Client: The target is a DUF722 domain-containing protein from Fructobacillus, possibly a single domain of it: MTTEHKSKQIDLIFKDYYSGTIENRIKLRRIDLSFSGSVDENIGGGRKQNEHPRVQDNRIIKEESDNEMNRLKHNLKVLEIFNESLIESDKKLMAAHYSDRNYLTWSQISFLINKSESMCHKDLNRLKKTFDDEYLKFYLA

The starting binder is a nanobody, numbered sequentially along its chain: DVQLQESGGGLVQAGGSLRLSCAASGSISSFLDVGWWRQAPGKEREFVARITRRGRIKLADSVKGRFTISIDSAENTLALQMNRLKPEDTAVYYCFALGTQEYWGQGTQVTVSS

Consultant: All structures and binding effects here are computed rather than measured, so they may be mistaken.

Client: Binder L32, in CDR1, packs against target V78, I81, Y135 and F138. Binder R53, in CDR2, lies against target F138, near the like charge of K137. What would you expect from L32E+R53K?

Consultant: Expect much weaker binding. The model finds no reliable pose, so there are no new contacts to read. Burying a carboxylate among hydrophobic side chains is plausibly costly, though R53K may contribute too.

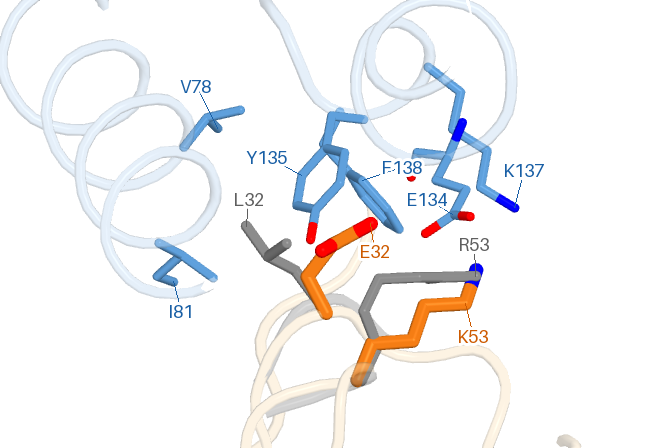
L32E+R53K overlaid on the earlier pose near target V78, I81, Y135 and F138, with old side chains gray, new ones orange and target residues blue. These views use one predicted model apiece and draw its polar contacts as dashes; the text goes by what most predictions agree on, which may be fewer bonds.

Client: Binder G99, in CDR3, only grazes target H74 and F138. What is the net effect of G99R?

Consultant: A large predicted loss in binding, with no dependable placement on the target. Glycine takes little room and permits unusual backbone angles, and the loop may need either property.

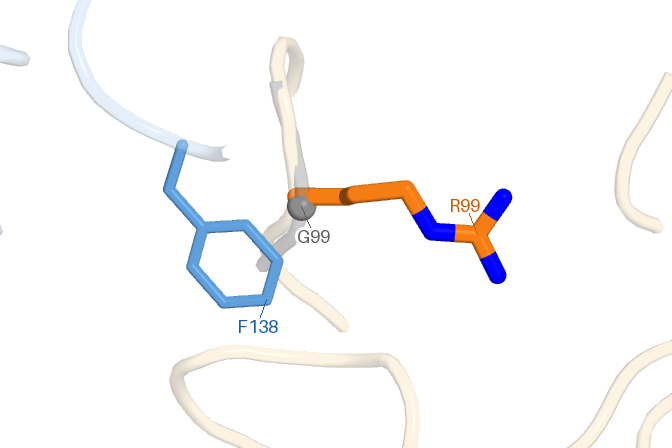
G99R overlaid on the earlier pose beside target F138.

Client: With binder L32 on that hydrophobic patch and G99 at its edge, is L32I+G99D an upgrade or a downgrade?

Consultant: A steep downgrade in predicted binding, again without a credible complex. Isoleucine stays hydrophobic but branches closer to the backbone, while aspartate adds bulk and charge in place of glycine. Either could be responsible.

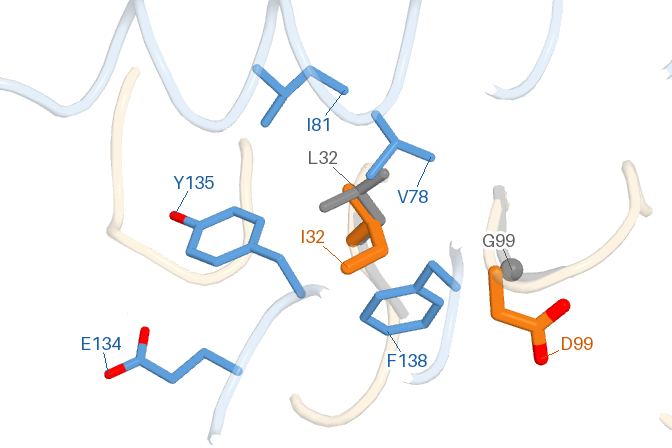
L32I+G99D overlaid on the earlier pose near target V78, I81, Y135 and F138.

Client: Binder R54, in CDR2, rests on target S85 and forms a salt bridge with E134. How does R54S change affinity?

Consultant: It probably raises it, and this variant becomes the running best. Serine keeps the S85 contact. Neighbouring binder R53 takes over the salt bridge to target E134, hydrogen bonds to that residue's backbone and packs against Y135. Shortening one arginine seems to let the other settle in more fully.

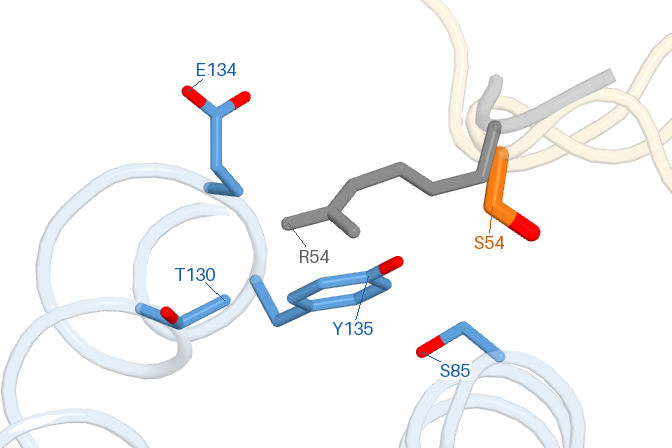
R54S with target S85, T130, E134 and Y135.

Client: Binder R56, in CDR2, lies against target E84 and hydrogen bonds to its backbone. Binder L98, in CDR3, leans on target K77. Would R56G+L98P bind better or worse than the running best?

Consultant: Far worse, by prediction, and no trustworthy pose emerges. Glycine removes a contacting side chain, and proline restricts the backbone and cannot donate a hydrogen bond. Their effects cannot be separated here.

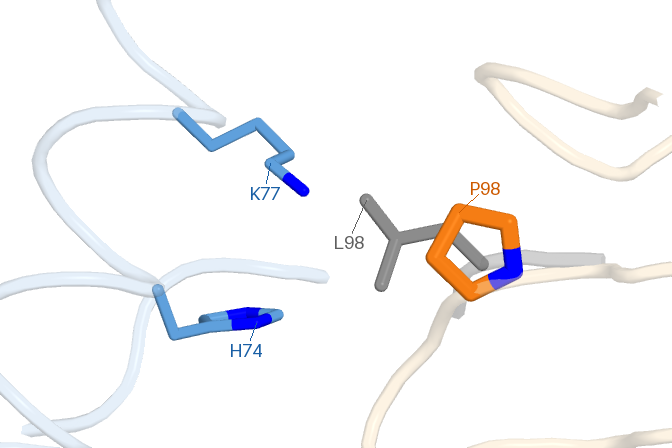
L98P overlaid on the earlier pose near target H74 and K77.

Client: Binder S54 sits against target S85, while binder T100, in CDR3, brushes target H74, K137, F138 and L140. Does S54F+T100N strengthen the hold?

Consultant: No, predicted binding gets much weaker. N100 remains peripheral, and binder L98 gains contact with target H74. F54 packs against target E134 and Y135, while binder R53 loses its interactions with both. The ring may be displacing the arginine, although T100N could share the blame.

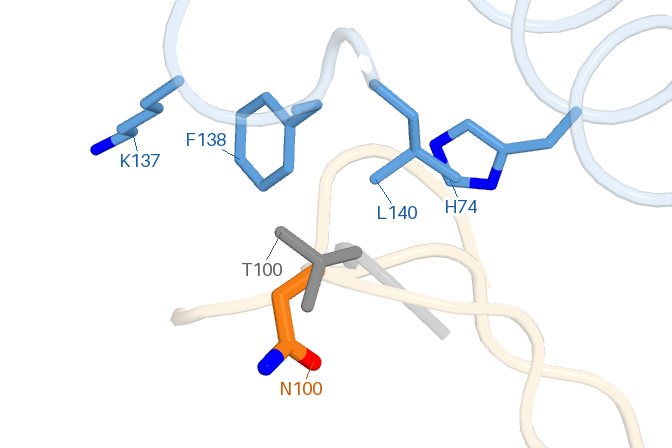
T100N with target H74, K137, F138 and L140.

Client: Binder R53 pairs with target E134 and packs against Y135 and F138, still close to the positive K137. What would you expect from R53Y?

Consultant: Weaker binding, likely. Tyrosine packs against all four and hydrogen bonds to E134 and K137, while binder L98 shifts from target K77 to H74. Relieving the like-charge encounter apparently does not repay the loss of the salt bridge and backbone hydrogen bond.

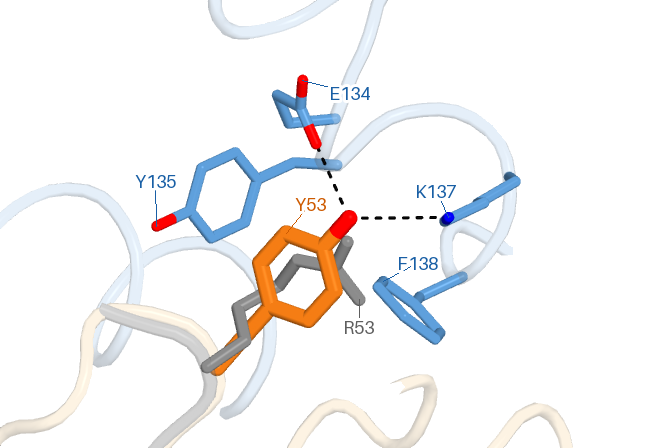
R53Y with target E134, Y135, K137 and F138.

Client: In CDR1, binder S30 skims target F138, and binder D33 packs against target I81. What is the net effect of S30E+D33Y?

Consultant: A net loss in predicted binding. E30 forms a salt bridge with target K137, and Y33 still meets I81, so the contacts do not explain the decline. An exposed salt bridge may be worth little, or the ring may fit poorly.

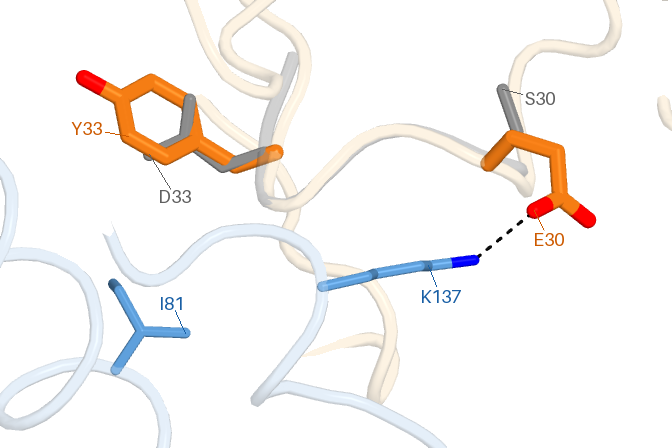
S30E+D33Y with target I81 and K137.

Client: Binder L98 rests against target K77, and binder T100 lightly contacts target H74, K137, F138 and L140. Is L98T+T100V an upgrade or a downgrade?

Consultant: A predicted upgrade, so the running best now carries R54S+L98T+T100V. T98 keeps the packing and adds a hydrogen bond to target K77. That lysine also gains a salt bridge with binder D33 and packing from binder L32. V100 touches the same residues just as lightly. A smaller, polar neighbour plausibly helps K77 nestle into the binder, but neither substitution appears alone to confirm it.

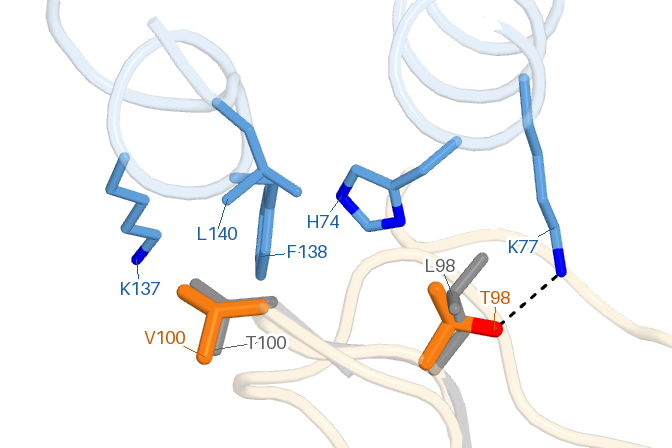
L98T+T100V with target H74, K77, K137, F138 and L140.

Client: Binder L32 now spans target K77, V78, I81, Y135 and F138, and binder R53 holds target E134 beside Y135 and F138. How does L32V+R53K change affinity?

Consultant: It probably lowers it sharply, leaving no convincing pose. Both substitutions look conservative, but valine has less reach than leucine, and lysine lacks arginine's flat group of hydrogen bond donors. Either shortfall could matter.

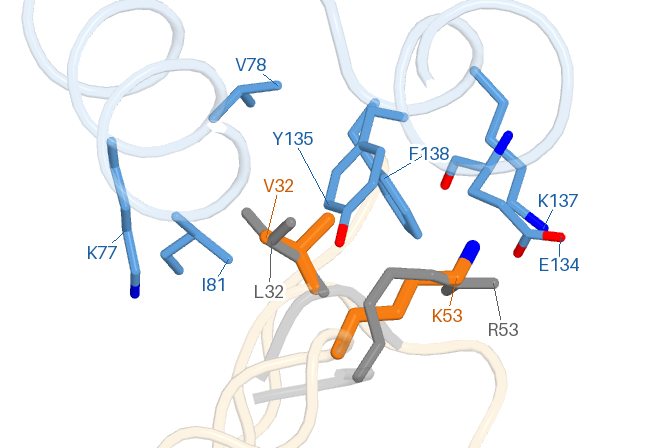
L32V+R53K overlaid on the earlier pose near target K77, I81, E134, Y135 and F138.

Client: Binder R56 packs against target E84 and hydrogen bonds to its backbone. Would R56K bind better or worse than the running best?

Consultant: Neither; predicted binding is about the same, and the arginine stays. Lysine retains the packing without the hydrogen bond, which suggests that this bond contributes little.

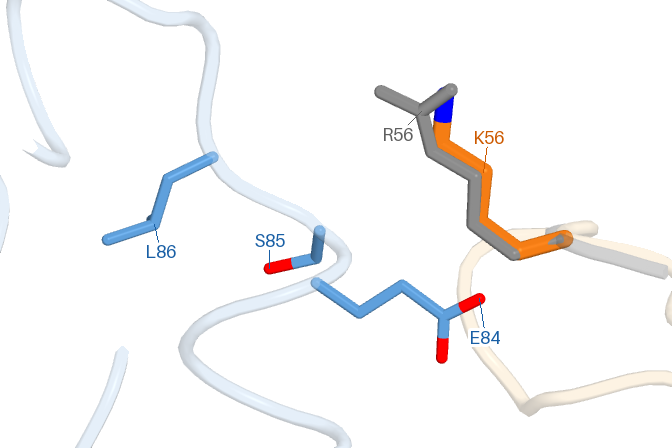
R56K with target E84, S85 and L86.

Client: Binder S30 and G99 both just reach target F138, and G99 also grazes target H74. Does S30M+G99H strengthen the hold?

Consultant: No, modelled binding gets weaker. M30 still hardly touches F138. H99 packs against it, and binder V100 settles onto target F138 and L140, but binder L32 loses target K77. Bulk at 99 may shift the fit unfavorably, though the methionine cannot be ruled out.

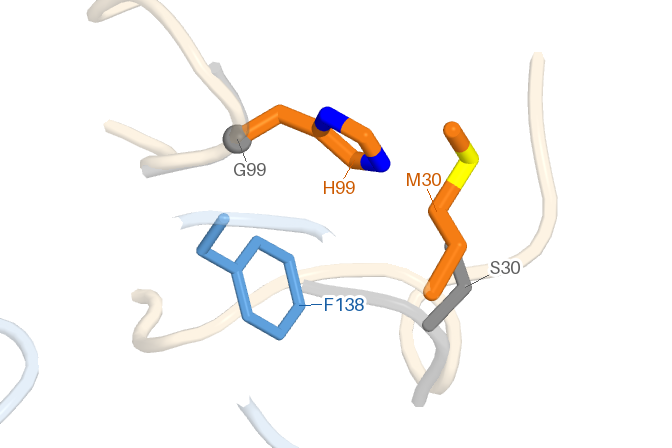
S30M+G99H with target F138.

Client: In the running best, binder S54 makes only faint contact with target S85 and Y135. What would you expect from S54Y?

Consultant: Expect much weaker binding. Tyrosine packs against target Y135, and binder R53 loses that contact. Binder L32 also lets go of target K77, while a contact appears between binder framework E44 and target I60. As with phenylalanine, a large residue here seems to compete with R53, and this time the substitution acts alone.

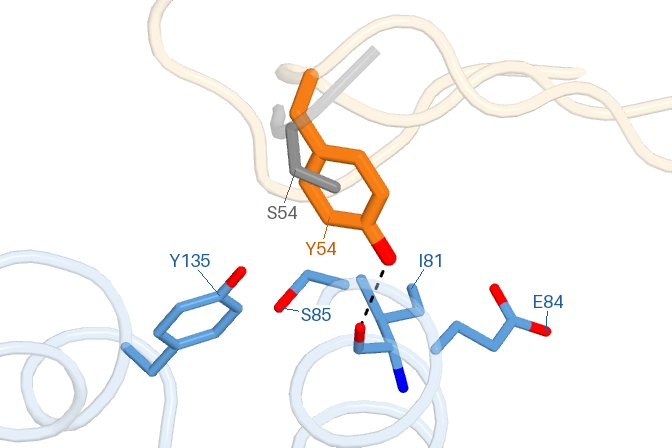
S54Y with target I81, E84, S85 and Y135.

Client: Back at binder R56, with its packing and backbone hydrogen bond to target E84, what is the net effect of R56P?

Consultant: A net loss in predicted binding. Proline keeps the packing and drops the hydrogen bond. Lysine does the same at no evident cost, so the likelier cause is proline's constraint on the binder backbone.

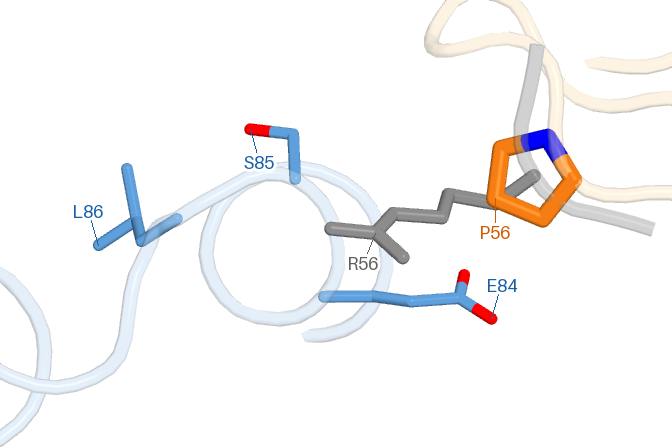
R56P with target E84, S85 and L86.

Client: Binder L32 covers target K77, V78, I81, Y135 and F138, and binder T52, in CDR2, also meets I81. Is L32I+T52L an upgrade or a downgrade?

Consultant: A large predicted downgrade. I32 keeps the hydrophobic partners but misses K77. L52 still touches I81, while binder R56 loses its packing against target E84. Altered branching at 32 or extra bulk at 52 may keep the surfaces from closing neatly.

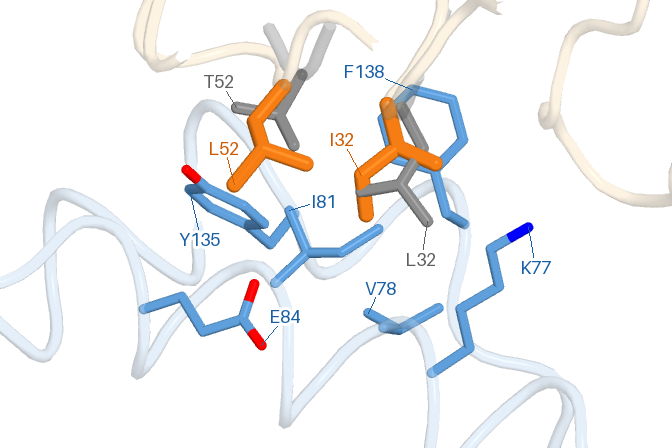
L32I+T52L with target K77, V78, I81, E84, Y135 and F138.

Client: Binder S30 brushes target F138, and binder R56 lies along target E84, bonded to its backbone. How does S30A+R56I change affinity?

Consultant: It probably leaves it unchanged, so the running best stands. A30 touches F138 just as faintly, and I56 packs against E84 without the hydrogen bond. Unless the effects cancel, neither the hydroxyl at 30 nor the charge at 56 seems essential.

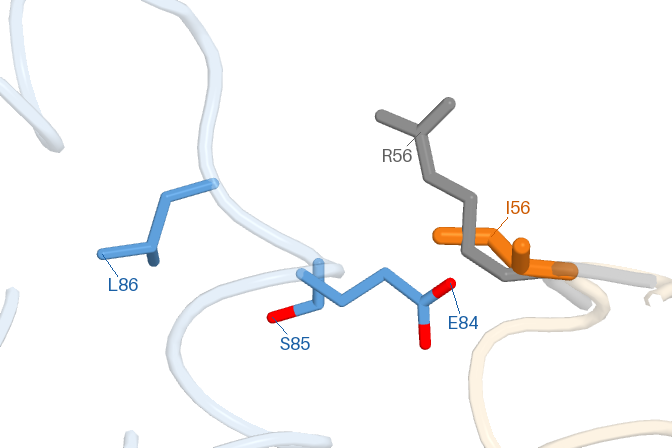
R56I with target E84, S85 and L86.

Client: Binder R56 has those same contacts with target E84, and binder E102, in CDR3, forms a salt bridge with target K77. Would R56Y+E102D bind better or worse than the running best?

Consultant: Worse, according to the prediction. Y56 keeps only the packing against E84, and D102 has no consistent contact with the target. Aspartate is one carbon shorter and probably cannot reach K77, though the tyrosine may also carry a cost.

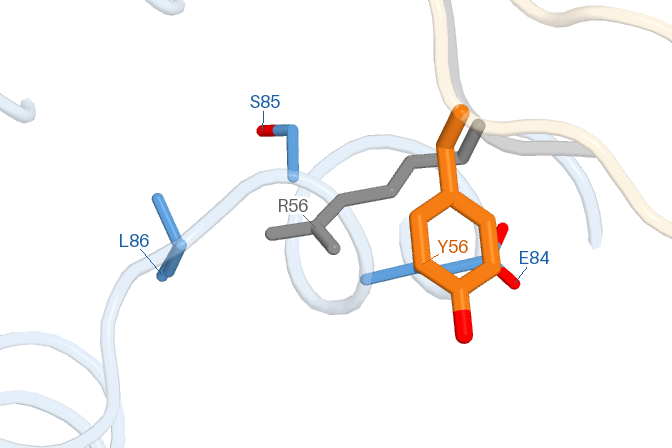
R56Y with target E84, S85 and L86.

Client: Which design comes out best overall?

Consultant: The one carrying R54S+L98T+T100V, with a confidently modelled interface and far better predicted binding than the start. Its sequence is: DVQLQESGGGLVQAGGSLRLSCAASGSISSFLDVGWWRQAPGKEREFVARITRSGRIKLADSVKGRFTISIDSAENTLALQMNRLKPEDTAVYYCFATGVQEYWGQGTQVTVSS

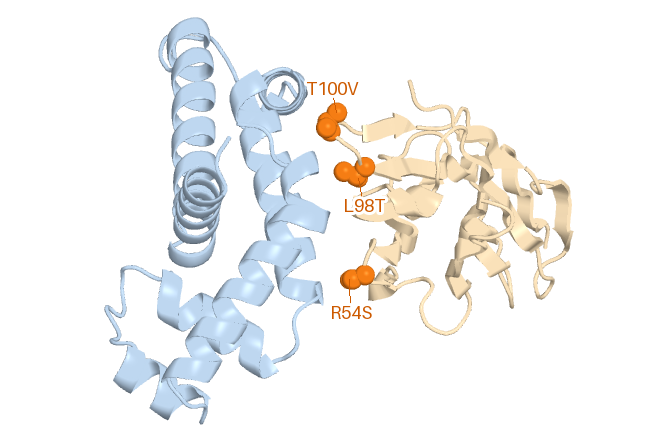
The whole final complex, with the target pale blue, the binder pale orange and side chains that differ from the start as orange spheres.

Client: What does this target want from a binder?

Consultant: The predictions favor a close fit on its helices, with leucine at binder position 32 covering target V78, I81, Y135 and F138, and binder T52 beside I81. Every variant replacing that leucine fares far worse, although each carries a second substitution.

Around this hydrophobic centre, they favor polar partners with the right reach. Target K77 takes salt bridges from binder D33 and E102 and a hydrogen bond from binder T98, which comes paired with V100. Target E84 pairs with binder R50, and target E134 with binder R53, which seems to do best with a small neighbour such as serine at 54. Binder position 56 tolerates lysine, or isoleucine alongside S30A.

On the binder, the predictions argue against aromatic rings at 53 or 54, proline at 56 and replacing glycine at 99, and less certainly against shortening E102. A new contact appears to be of little use when it displaces those already holding target K77, E134 and Y135.